# Fitting a minibinder to a type 1 pili tip component

How can one small protein satisfy a surface that is both acidic and greasy? This site on a type 1 pili tip component from Gammaproteobacteria mixes carboxylates, which need water or polar partners, with leucines and tyrosines, which favor burial.

Target: MNVKELIASWEKVRSDKQSETEFTLGLSKKDAARVEALVGLYPGMDRNQILSQLITTALDEVERQMPYKPGKKVVSFDELGDPLYEDIGLTPKYLKLLHQYSKQSDKSQHKQQTQ

Starting binder: QRARRLVRHAIVLKLADDGRVFARLFVRPAGALPRDPNEHNFGFRSLEEARAYFAALGLAEPFARALRRLQ

Predicted starting complex, target first:
């Protein structure tokens, strides 16, 4: 291994995990006041961390509220041989889109990292 | 003991790319029809968290079966 290869290995270690995606959003005056009140109650917390954690919690609840919608197709059986049906609701579509956008985010991050 | 055997559980697992686990628990008491909508959704940060949660509910075997289907 030469010195150039050694430096490149250090850059690979430094290059992981700058994966946050930024969004710009407007809050109502009421919601902005709520966020600032939380920042005041927890002065060691970053405002963006508070917002990010609130969004994560809300997205988790959205996922939990996607109801199962049984289709006609049997995809598995329980331990007594009774069928489990394909979910034809929103969950399978959501997970497919989630997978798709996770790949897009990785690709964009990798391109920007070389610049 | 026989009533417990008539109450059936099934778990379906899906993995997200970021390591999160989506779990759906079906609860089938005695007399339940296969299409009855008795299901509960759960989100976990990892398979280990999901395993511990269902083990605490006495559902380790349905979880293990779901994990084998995932792999």
């Amino acid at each position: 291994m030469n010195v150039k290869e050694l430096i490149a290995s250090w850059e690979k270690v430094r290059s992981d995990k700058q994966s946050e995606t930024e969004f710009t959003l407007g809050l109502s005056k009421k919601d902005a006041a709520r966020v600032e009140a939380l920042v005041g109650l927890y002065p060691g917390m970053d405002r963006n961390q508070i917002l990010s954690q609130l969004i994560t919690t809300a997205l988790d609840e959205v996922e939990r509220q996607m109801p199962y919608k049984p289709g006609k197709k049997v995809v598995s059986f329980d331990e007594l041989g009774d069928p489990l049906y394909e979910d034809i609701g929103l969950t399978p579509k959501y997970l497919k889109l989630l997978h798709q956008y996770s790949k897009q985010s990785d690709k964009s991050q990798h391109k920007q990292q070389t610049q | 003991q026989r009533a417990r055997r008539l109450v059936r559980h099934a778990i379906v697992l899906k993995l997200a790319d970021d390591g999160r686990v989506f779990a759906r628990l079906f609860v089938r008491p005695a007399g339940a029809l296969p299409r009855d909508p008795n299901e509960h959704n759960f989100g976990f940060r990892s398979l280990e968290e999901a395993r511990a949660y269902f083990a605490a509910l006495g559902l380790a075997e349905p979880f293990a079966r779901a994990l084998r289907r995932l792999q």

All structures and binding effects here come from computation, not experiment. Each variant is built on the incumbent, the best design so far, and compared with it. Changes are always in the binder.

## 1. R20M and R35Y

R20 forms a salt bridge with target E63, while R35 hydrogen-bonds to the backbone of target P70 and G71 and rests against P70 and Y85. Can uncharged residues replace them?

Prediction: The modelled interaction gets weaker, and the incumbent stays. The variant has no reliable placement, so neither change can be blamed individually.

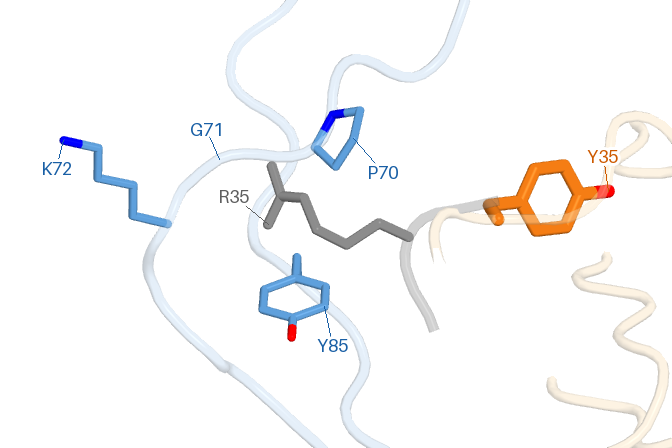
R35Y, overlaid on the earlier pose near target P70, G71 and Y85, with the old side chain gray, the new orange and the target blue. Here and below, any dashes link polar atoms that lie close in one sampled model; the discussion ignores those that don't recur across predictions.

## 2. G43I

G43, in the third strand, makes no lasting target contact. What does a branched side chain do here?

Prediction: G43I is predicted to stabilize the complex and is carried forward. Isoleucine lies against target E63 and R64, probably covering the nonpolar stems of these charged residues.

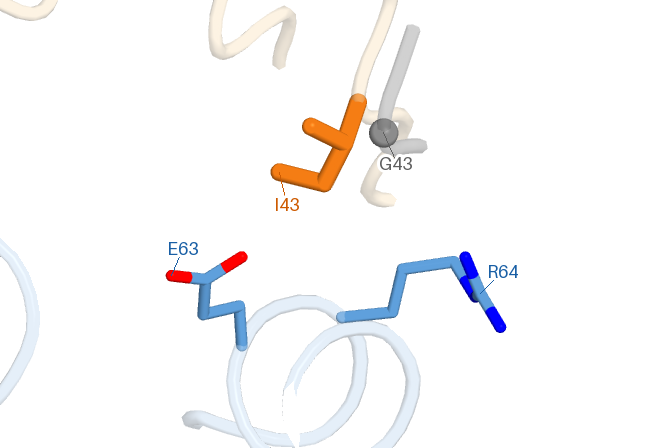
G43I beside target E63 and R64.

## 3. D17P

Loop residue D17 touches and hydrogen-bonds to target H99. What follows when proline takes its place?

Prediction: The modelled interaction gets stronger, giving a new incumbent. P17 nestles against target L98, H99 and S102, and the backbone of binder L15 now hydrogen-bonds to H99. Proline may both stiffen the loop and suit this helical surface.

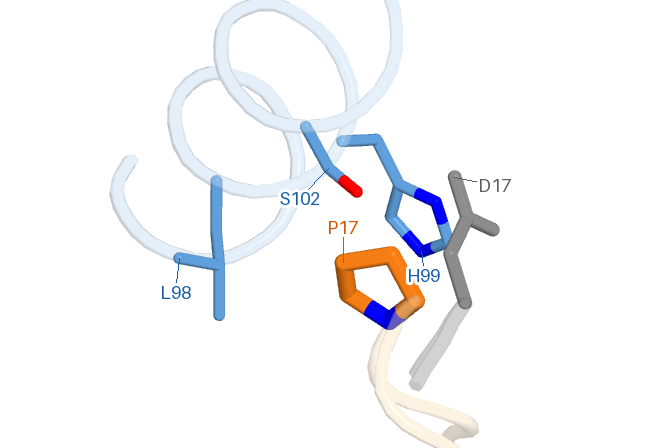
D17P beside target L98, H99 and S102.

## 4. K14W and R24K

K14 leans on target L95. R24 pairs with target D87, hydrogen-bonds to T91 and the M66 backbone, and touches Y68. How do a larger ring and a shorter cation fare together?

Prediction: The pair is predicted to stabilize the complex, and both join the incumbent. W14 spans target D87, T91 and L95, while K24 keeps only M66 and Y68. Burying the ring may outweigh the lost polar bonds, but neither change is tested alone.

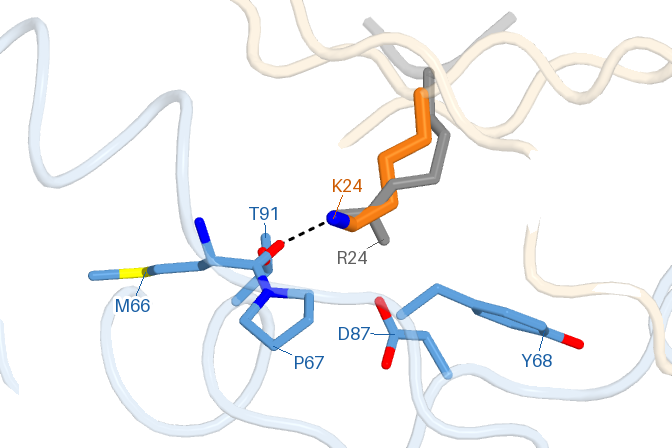
R24K among target M66, Y68, D87 and T91.

## 5. F22V and R65Y

F22, in the second strand, sits against target E63, Y94 and L95. Helix residue R65 only grazes target S76 and F77. What happens with valine and tyrosine?

Prediction: The modelled interaction gets much weaker, so both are dropped. The binder shifts, V22 retains only L95, and Y65 merely brushes S76. Valine probably underfills the space, though R65Y may contribute.

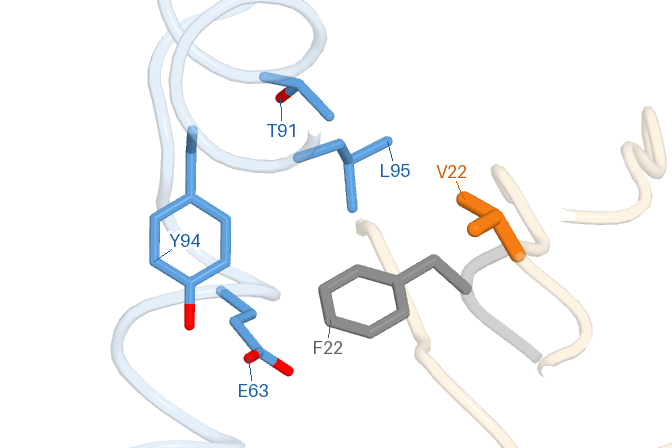
F22V near target E63, Y94 and L95.

## 6. F26L

F26 contacts target Y68 and L84. Does this position need a ring?

Prediction: Modelled stability is essentially unchanged, and the incumbent stays. L26 keeps Y68, while binder V12 picks up L84, perhaps compensating.

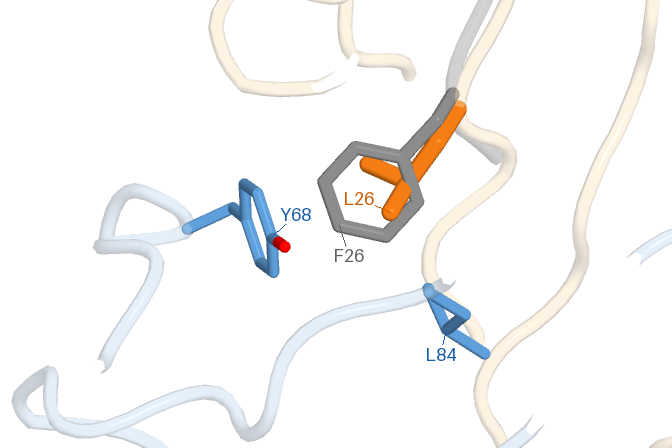
F26L beside target Y68 and L84.

## 7. F22S and R28Y

F22 lies against target E63, Y94 and L95. R28 bridges to target D78 and hydrogen-bonds to the P83 backbone. Can hydroxyl-bearing residues serve instead?

Prediction: These changes are predicted to destabilize the complex severely and are discarded. No trustworthy binding arrangement emerges. Giving up a nonpolar contact and a charge pair together is a plausible cause.

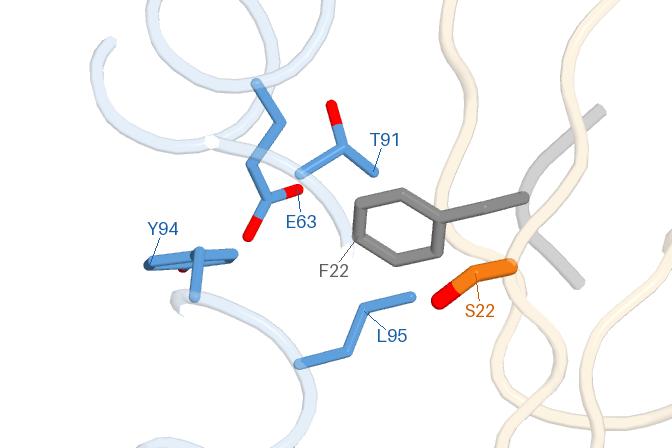
F22S near target E63, Y94 and L95.

## 8. R8L

R8, in the first strand, forms salt bridges with target D78 and D82 and touches L80. Would leucine suit this mixed neighborhood?

Prediction: The modelled interaction gets weaker, so arginine stays. L8 only skims target D78 and E79. Although binder V7 takes over L80, this acidic patch appears to prefer a cation.

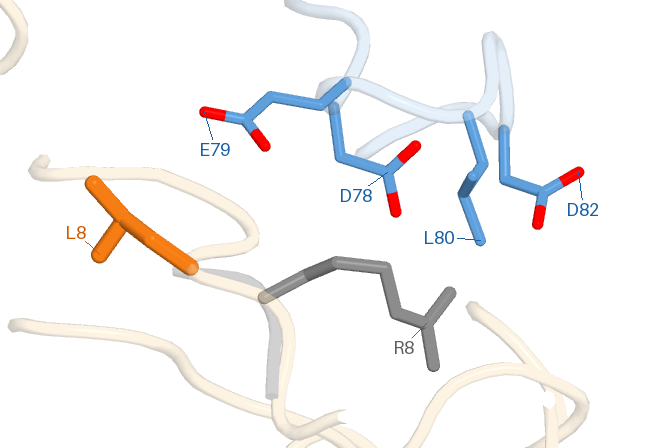
R8L near target D78, E79, L80 and D82.

## 9. R20P

In the incumbent, R20 pairs with target D60 and E63. How does proline fare in this strand?

Prediction: R20P is predicted to destabilize the complex greatly and is rejected. P20 holds no steady contact, and binder L15 loses its bond to target H99. The missing charge likely matters, and proline may also distort the strand.

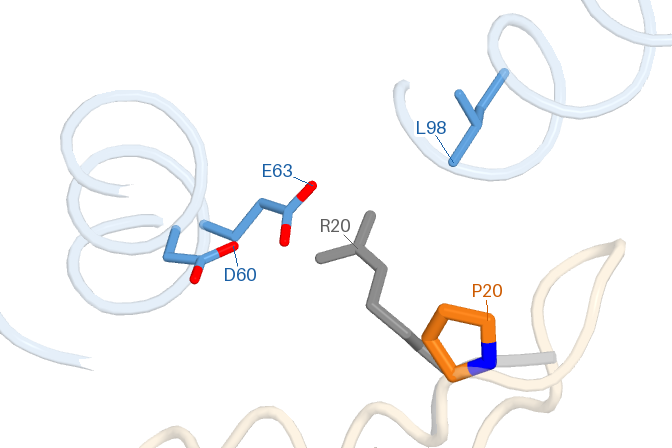
R20P near target D60 and E63.

## 10. D36I

Loop residue D36 has only a glancing contact with target Y68. What does a hydrophobic replacement bring?

Prediction: The modelled interaction gets weaker, leaving the incumbent in place. I36 reaches target P70 and binder L33 meets target D82, while binder A10 leaves target L84. These contacts do not clearly explain the result.

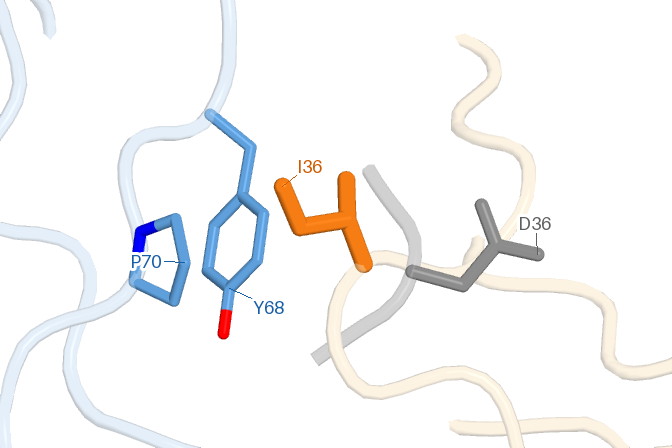
D36I near target Y68 and P70.

## 11. H9N and E39Y

H9 hydrogen-bonds to target E79 through both backbone and side chain. E39 rests on target Y68 and bonds to its backbone. What do asparagine and tyrosine offer?

Prediction: The modelled interaction is about as strong as before, and neither is adopted. N9 keeps only the backbone bond, while Y39 preserves the Y68 contacts and adds target P67. The effects may be small or may cancel.

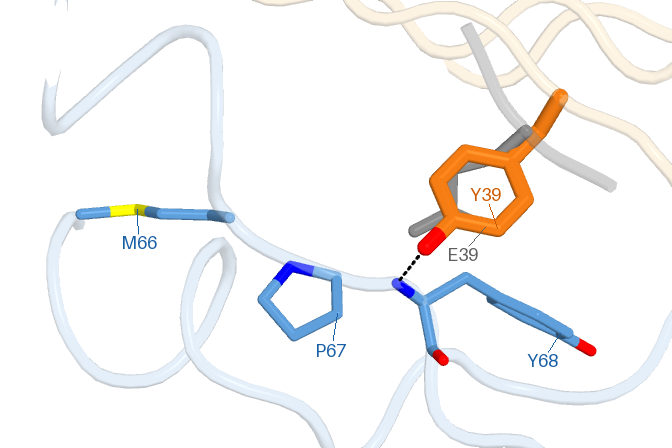
E39Y beside target P67 and Y68.

## 12. A10W

A10, in the first strand, touches target L84. What happens with a far larger side chain?

Prediction: A10W is predicted to destabilize the complex, so alanine remains. Tryptophan gains no new partner, and binder H9 loses its backbone bond to target E79, suggesting that the bulk nudges the strand.

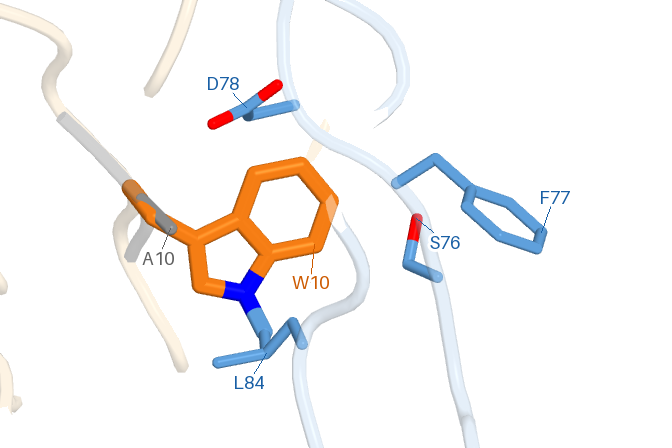
A10W near target D78 and L84.

## 13. E39A

E39 lies on target Y68 and bonds to its backbone. How much does that side chain matter?

Prediction: Computed stability hardly moves, and the incumbent stands. A39 makes only faint contact with Y68, while binder K24 and N41 gain hydrogen bonds to the target. As with tyrosine, the position seems tolerant.

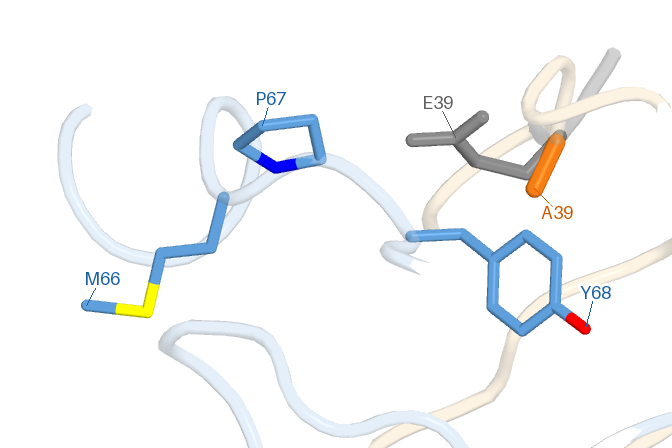
E39A near target P67 and Y68.

## 14. F22Y and R35K

F22 contacts target E63, Y94 and L95, and R35 engages target P70, G71 and Y85. Can close chemical relatives stand in?

Prediction: The modelled interaction gets far weaker, and both are set aside. Y22 hydrogen-bonds to E63 and keeps L95 but loses Y94, while K35 finds no stable partner. Lysine may be unable to reproduce arginine's backbone bonds, but either change could be responsible.

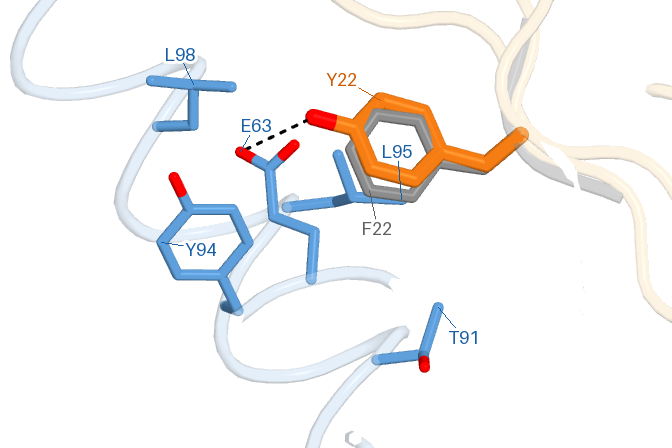
F22Y among target E63, Y94 and L95.

## 15. P37A and R69G

Loop residue P37 just brushes target Y68. R69, in the second helix, hydrogen-bonds to target S76 and the V75 backbone. What if both shrink?

Prediction: A large destabilization is predicted, so the incumbent holds. Neither replacement keeps a steady contact, and binder R8 loses its salt bridge to target D78. Lost bonds and a floppier backbone could both contribute.

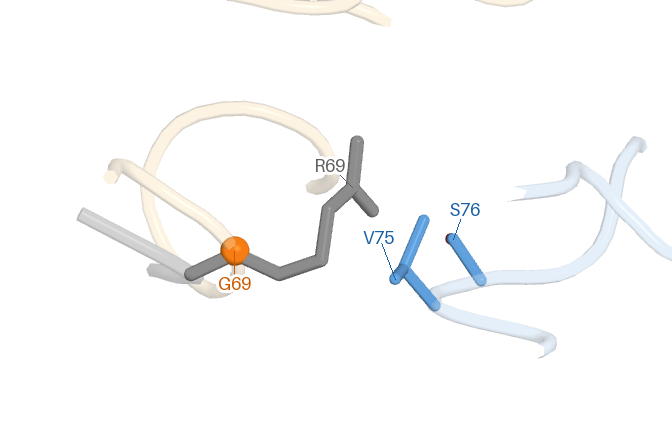
R69G near target V75 and S76.

## 16. R28L

R28 links to target D78 and the P83 backbone. Can leucine work here, with target L84 nearby?

Prediction: R28L is predicted to destabilize the complex and is not kept. L28 makes no lasting contact, probably because it offers neither charge nor a side-chain hydrogen-bond donor.

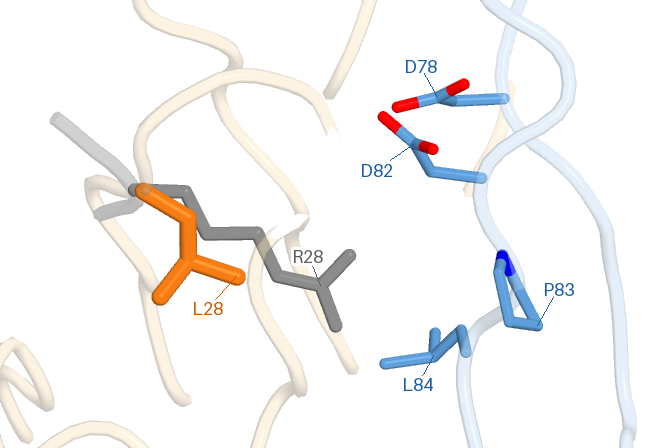
R28L near target D78, P83 and L84.

## What this target wants

The best design is variant 4, carrying G43I, D17P, K14W and R24K. Its modelled interaction is far stronger than the starting binder's, and its interface is confidently predicted.

Final binder: QRARRLVRHAIVLWLAPDGRVFAKLFVRPAGALPRDPNEHNFIFRSLEEARAYFAALGLAEPFARALRRLQ

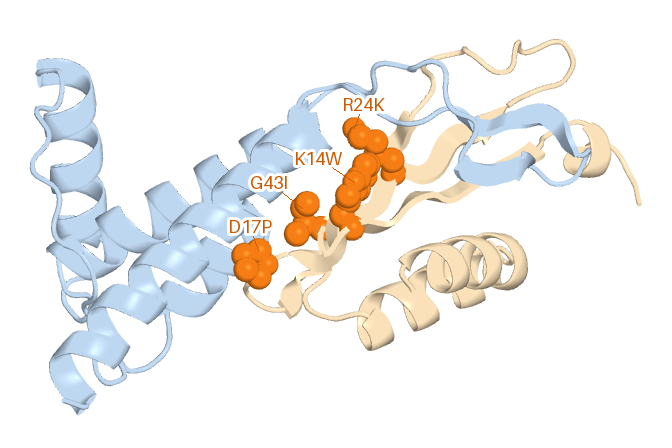
The final complex, with the target pale blue, the binder pale orange and side chains that differ from the start as orange spheres.

The predictions favor arginines facing the target's acids: binder R8 at D78 and D82, R20 at D60 and E63, and R28 at D78. They also favor nonpolar cover for the target's helices, with binder I43 against E63 and R64, and P17 against L98, H99 and S102.

Evidence for the other main contacts comes only from paired changes. It supports a large ring at binder position 14 and phenylalanine at 22, both against target L95, and arginines at 35 and 69 to bond with the target's backbone.

Binder position 26 accepts leucine and position 39 tolerates varied side chains, without predicted gain. The models argue against removing the interface charges at 8, 20 and 28, and against tryptophan at 10 or isoleucine at 36.